A tyrosine on a helix near the N-terminus marks this mostly helical site on the target, an XRE family transcriptional regulator from Pseudomonadota. The binder is a nanobody, numbered sequentially along its chain. Every structure and binding outcome here is a computational estimate, and none has been measured.

Target: MRIDARYLKQLRRYRGLSQERLSDGCIDAGHYVSLSSIKRAEAGKCILYRTAGNLARYFNISVESLMGKDD

Starting binder: QVQLQESGGGLVQAGGSLRLSCAASGSIISKNNPGWYRQAPGKQRELVAAISVGGGTIYANSVKGRFTISRDNAANTVYLQMNSLKPEDTAVYYCNVERIIGYGRYYNYWGQGTQVTVSS

In silico complex, binder last:
């Protein structure tokens, strides 16, 4: 699936996190997301639904919010 | 120990404005990442706006240009100014504070929520 890459960058940068620190934070919180998955997502590439779900849980938002809708 | 006190919700006509406030004792808001989430009936909770300890802000696309988050560090209070309200903004609004633990880890505090209802 594809998420909104710009929104993901905003969620990460707003907290002052590198992509690596975001991956570390997700893993430490029990929501596995690899560094490569974050790099793919921010490059606009597809990721697994489970990976998107784990990002959503880490950020306390819905997967729908991460997808950015059709707009 | 940590308590977030929300205020400012209510009923308003479409096109109207409301200002939400969330206050806490001490420095929990001023030293961390406060924000506002909302949940409408039958929907999942969504981020509305947040402001980081460094002053950076983020908004949901649906509220950009209409809502403004701000923080008064001396008062340990975060605000959400909501302008040009639409019926789809109707929800319970929750104050949230992301307490910074470090290394990408956060502990979240949540308020009880305040109802915002926008009538057409």
């Amino acid at each position: 699936m594809r998420i909104d890459a710009r929104y993901l960058k905003q969620l990460r940068r707003y907290r002052g996190l590198s992509q690596e620190r975001l991956s570390d934070g997700c893993i430490d919180a029990g929501h596995y997301v690899s560094l490569s998955s974050i790099k793919r997502a921010e490059a606009g590439k597809c990721i697994l639904y489970r990976t998107a779900g784990n990002l959503a849980r880490y950020f306390n938002i819905s997967v729908e919010s991460l997808m950015g809708k059709d707009d | 120990q940590v308590q977030l006190q929300e205020s400012g919700g209510g009923l308003v006509q479409a096109g109207g404005s409301l200002r939400l406030s969330c206050a806490a004792s001490g420095s929990i808001i001023s030293k961390n990442n406060p924000g506002w989430y909302r949940q409408a009936p039958g929907k999942q909770r969504e981020l509305v706006a947040a402001i980081s300890v460094g002053g950076g802000t983020i908004y949901a696309n649906s509220v950009k240009g209409r809502f403004t988050i701000s923080r008064d560090n001396a008062a340990n209070t975060v605000y959400l100014q909501m302008n040009s309200l639409k019926p789809e903004d109707t929800a319970v609004y929750y104050c949230n504070v992301e307490r910074i633990i470090g290394y990408g880890r956060y502990y979240n505090y949540w308020g009880q929520g305040t109802q915002v209802t926008v009538s057409s």

That tyrosine, target Y14, initially meets binder A50, S52 and I58 in CDR2. CDR3 reaches target R15, R21, D28 and Y58, while the framework touches target F59, N60 and S62. Each mutant is built on the working design, the best so far.

## Mutant 1

With Y59->F, the binder likely ranks alongside the working design. Either ring at this CDR2 position only grazes target Y7, so the hydroxyl appears dispensable. The substitution is not kept.

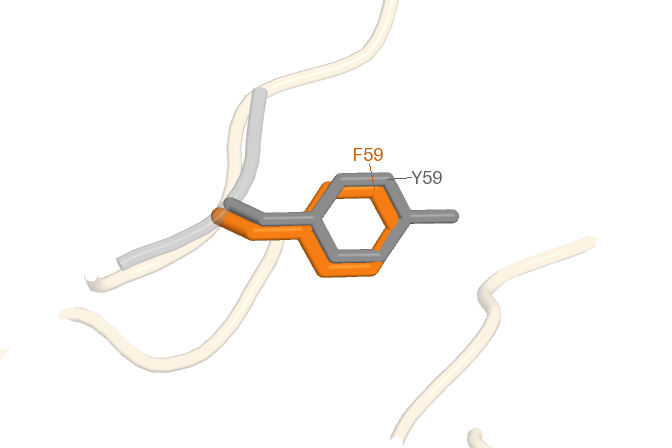
Y59->F, with no target residue near enough to draw; close-ups show old side chains in gray, new ones in orange and target residues in blue. Throughout, dashed lines are the polar contacts of just the one model drawn; the text goes by what most predictions agree on, which may be fewer bonds.

## Mutant 2

G104->A is predicted to weaken binding. The CDR3 glycine's backbone hydrogen bond to target Y58 disappears, and alanine merely brushes target D28. Binder Y37 also loses its hydrogen bond to the target F59 backbone, although binder N33 and Y103 gain contacts with target Y14 and D24, respectively. The loop may need glycine's conformational freedom, and G104 stays.

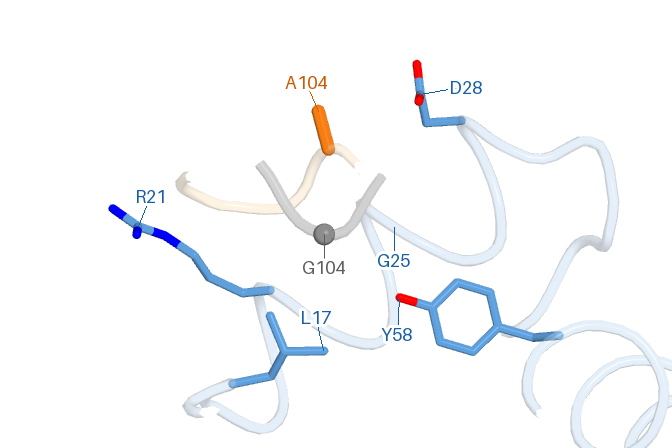
G104->A with target L17, R21, G25, D28 and Y58.

## Mutant 3

Against the working design, the I58->Y variant loses on predicted affinity. Isoleucine nestles among target Y7, Q10, L11 and Y14, whereas tyrosine keeps only Y7 and Y14. A large, flat ring probably fits this patch less well, and I58 stays.

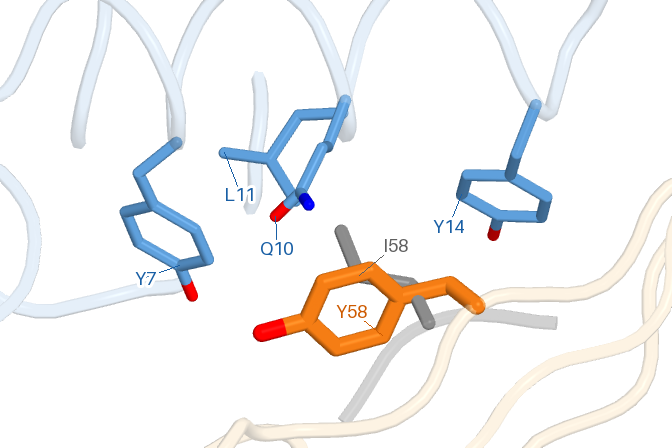
I58->Y with target Y7, Q10, L11 and Y14.

## Mutant 4

I51->Y + R105->I + Y106->S + N108->R renders the binder far less potent in the prediction. No reliable complex emerges. Previously, binder R105 lay against target D28 and binder Y106 against target R15 and Y58, while I51 and N108 were peripheral. Losing the charge and the ring is a plausible cause, but no substitution is isolated, and all are discarded.

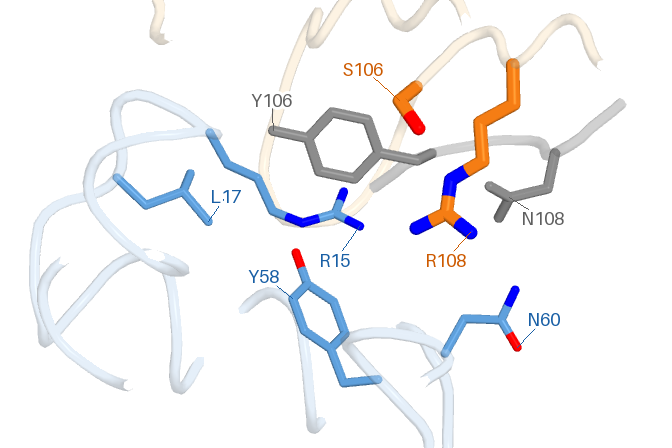
N108->R and Y106->S with target R15, L17, Y58 and N60.

## Mutant 5

When I58->L + Y103->Q + G104->E + Y106->P is modeled, the complex is greatly destabilized. The binder cannot be placed with confidence. The set alters the residue on the target Y7 patch along with CDR3 residues that engage target R21, Y58 and R15. Blame cannot be apportioned, and none is kept.

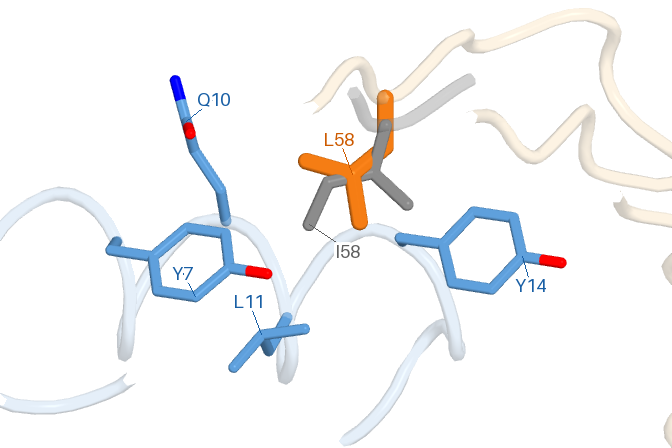
I58->L with target Y7, Q10, L11 and Y14.

## Mutant 6

With Y103->F installed, the binder is expected to prove about equivalent. Either ring rests against target R21, suggesting that the hydroxyl adds little. Binder Y37 loses its bond to the target F59 backbone at no evident cost. The working design is unchanged.

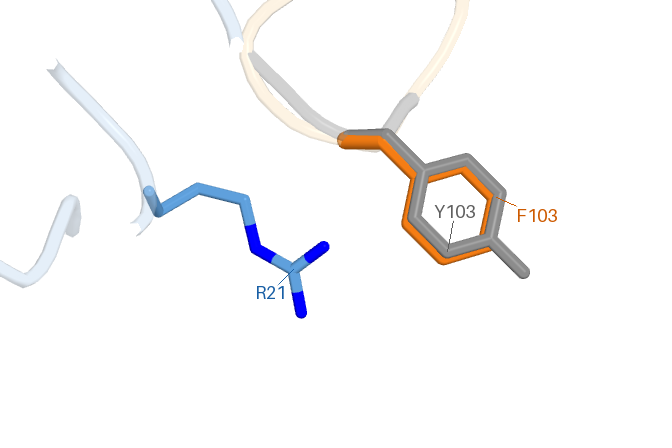
Y103->F with target R21.

## Mutant 7

With I58->K, the binder likely ranks far below the working design. No dependable binding mode is found. Lysine would put a charge where isoleucine sits among target Y7, Q10, L11 and Y14, and desolvating it in that largely nonpolar patch is probably costly. I58 stays.

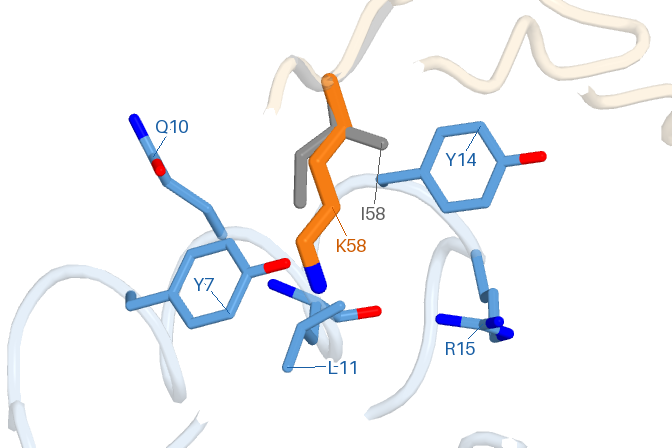
I58->K laid onto the earlier design's pose, with target Y7, Q10, L11, Y14 and R15.

## Mutant 8

I58->V + Y103->P + Y106->F + Y107->E is predicted to bind more strongly than the working design. Valine retains target Y7, Q10 and Y14 but not L11. Proline still meets target R21, phenylalanine still meets target R15 and Y58, and position 107 has no stable contact before or after. Binder Y37 loses its bond to target F59. These contacts do not explain the gain, and the whole set is carried forward.

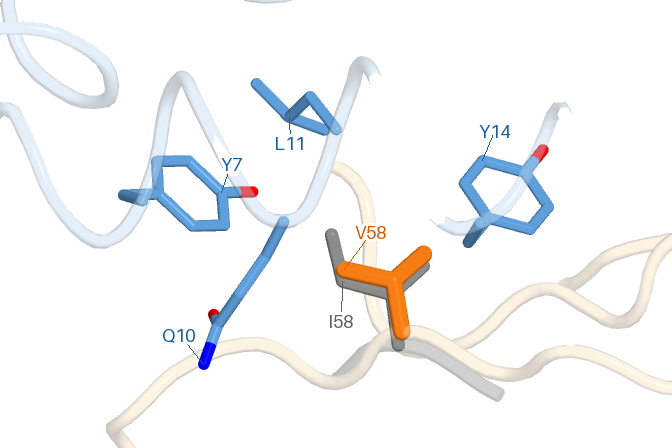
I58->V with target Y7, Q10, L11 and Y14.

## Mutant 9

Against the working design, the A50->R variant loses heavily on predicted affinity. Arginine keeps the contact with target Y14 and adds a hydrogen bond to it, while binder N33 gains target Y14 and binder Y37 bonds to the target N60 backbone. However, binder P103 leaves target R21 and binder F106 leaves target Y58. The long side chain may shift the binder enough to unseat CDR3, and A50 stays.

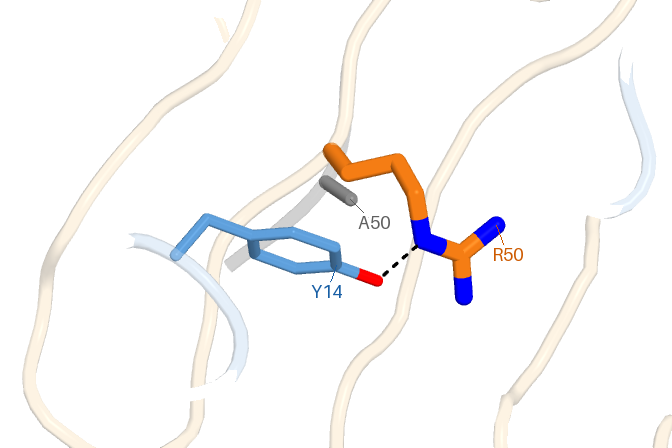
A50->R with target Y14.

## Mutant 10

S52->G renders the binder more potent in the prediction. Serine lies against target Y14 and hydrogen bonds to its backbone, whereas glycine hardly reaches it. Binder Y37 also loses contact with target N60. These losses do not account for the improvement, though glycine may let CDR2 settle more comfortably. G52 joins the working design.

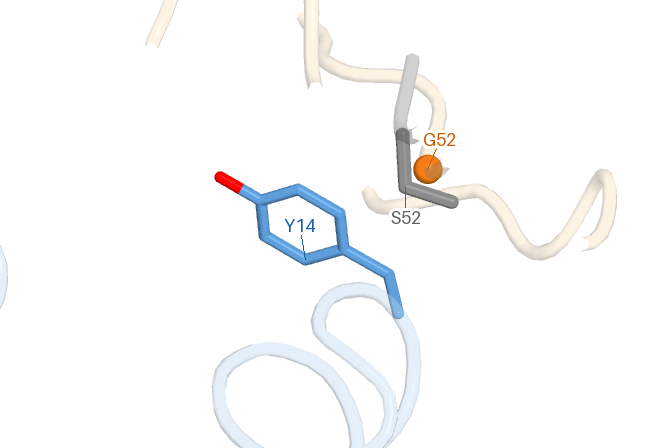
S52->G with target Y14.

## Mutant 11

When G52->S + E98->R + P103->Y + F106->Y is modeled, the complex is severely destabilized. No credible arrangement is obtained. The substitutions at 52, 103 and 106 restore starting residues, whereas E98->R replaces a CDR3 salt bridge to target R15 with a like charge. Repulsion is the likeliest explanation, though it is not tested alone. The set is discarded.

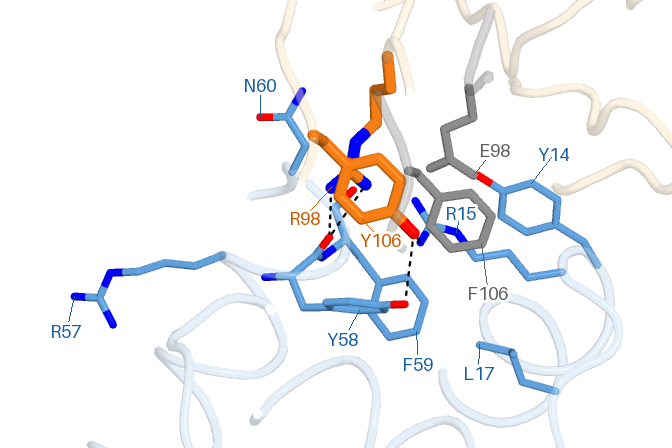
E98->R and F106->Y with target Y14, R15, L17, R57, Y58, F59 and N60.

## Mutant 12

With G52->I installed, the binder is expected to prove far inferior. Its position on the target becomes uncertain. A branched side chain probably crowds target Y14, which glycine only skims. G52 stays.

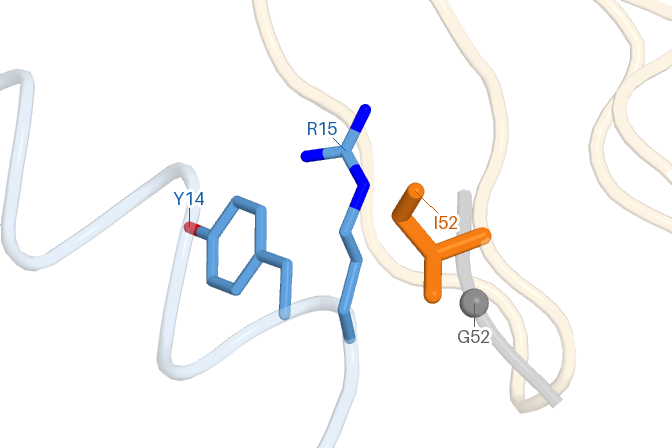
G52->I with target Y14 and R15.

## Mutant 13

With Y59->F, now on the updated working design, the binder likely ranks about level. Both rings again make only glancing contact with target Y7, and Y59 is retained.

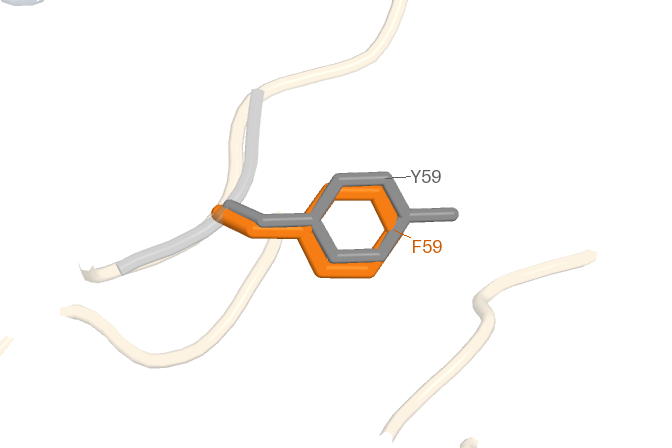
Y59->F, with no target residue close enough to show.

## Mutant 14

G52->E is predicted to make binding much weaker. The slight contact with target Y14 gives way to an unresolved complex. Since glycine and serine are accommodated while isoleucine and glutamate are not, size seems the common constraint. G52 stays.

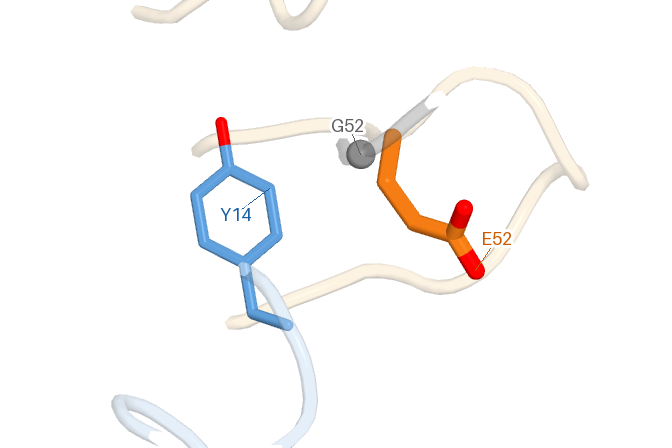
G52->E with target Y14.

## Mutant 15

Against the working design, the I51->T + T57->R + P103->F + R105->K variant wins on predicted affinity. Lysine adds a salt bridge to the existing contact with target D28, and phenylalanine takes over against target R21. Binder position 51 remains marginal to target Y14, and position 57 trades a faint contact with Y14 for one with target Q10. Binder V53 and G54 gain backbone-to-backbone hydrogen bonds with target Y14, and binder N33 meets target R15. The new polar contacts may explain the gain, but no single substitution can be credited. All are carried forward.

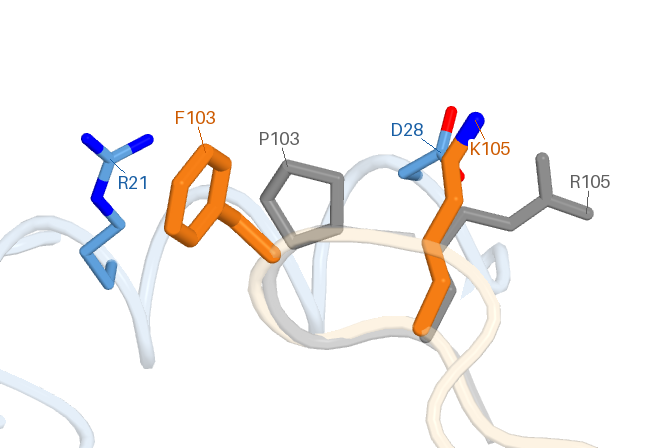
R105->K and P103->F with target R21 and D28.

## Mutant 16

F103->L renders the binder neither clearly more nor less potent in the prediction. Leucine also lies against target R21, so this contact seems not to require an aromatic ring. Binder Y37 gains a hydrogen bond to the target N60 backbone without evident benefit. F103 is retained.

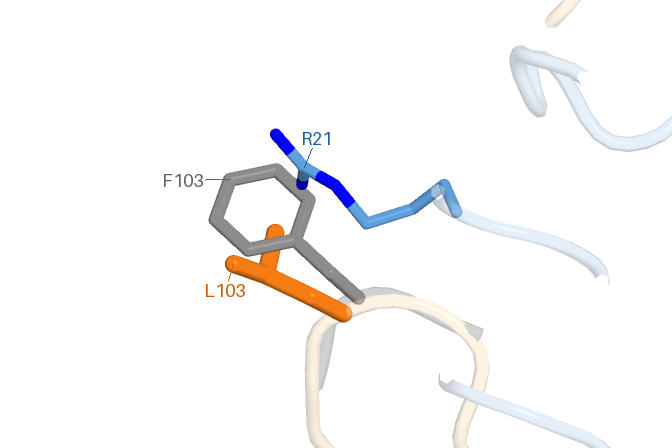
F103->L with target R21.

## What the predictions favor

The best design overall is mutant 15, which has a confidently modeled interface and is predicted to bind far better than the start. It carries I51->T + S52->G + T57->R + I58->V + Y103->F + R105->K + Y106->F + Y107->E.

Final binder: QVQLQESGGGLVQAGGSLRLSCAASGSIISKNNPGWYRQAPGKQRELVAATGVGGGRVYANSVKGRFTISRDNAANTVYLQMNSLKPEDTAVYYCNVERIIGFGKFENYWGQGTQVTVSS

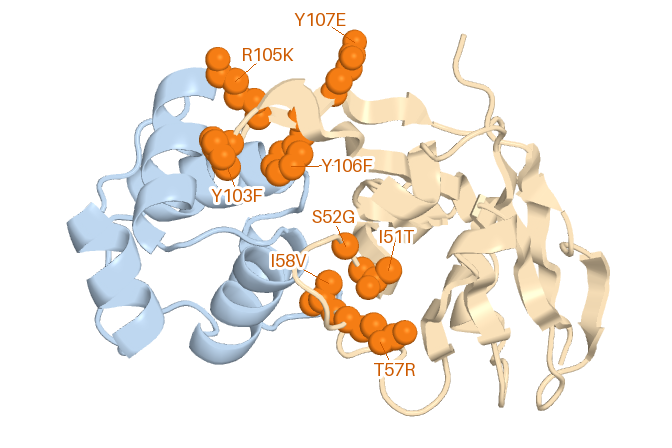
The whole final complex, with the target in pale blue, the binder in pale orange and side chains that differ from the start as orange spheres.

Around target Y14, the predictions favor a compact CDR2, with alanine at binder position 50, glycine at 52, and the backbone of V53 and G54 hydrogen bonded to the target. Binder position 58 suits a beta-branched aliphatic residue, valine or isoleucine, against target Y7, Q10, L11 and Y14.

In CDR3, the favored arrangement pairs acidic E98 with target R15 and basic K105 with target D28. Binder G104 bonds through its backbone to target Y58, and the ring of binder F106 covers target R15, L17 and Y58. Support for positions 98, 105 and 106 comes from contacts and combined substitutions only. Position 103 accepts tyrosine, phenylalanine or leucine against target R21. At the margins, binder L47, N61 and S62 meet target I61, G68 and D70, respectively.

The predictions argue against arginine at binder position 50, larger side chains at 52, tyrosine or lysine at 58, even alanine at 104, and probably a positive charge at 98. An extra hydrogen bond near target Y14 appears to matter less than leaving room for the tyrosine and keeping CDR3 seated.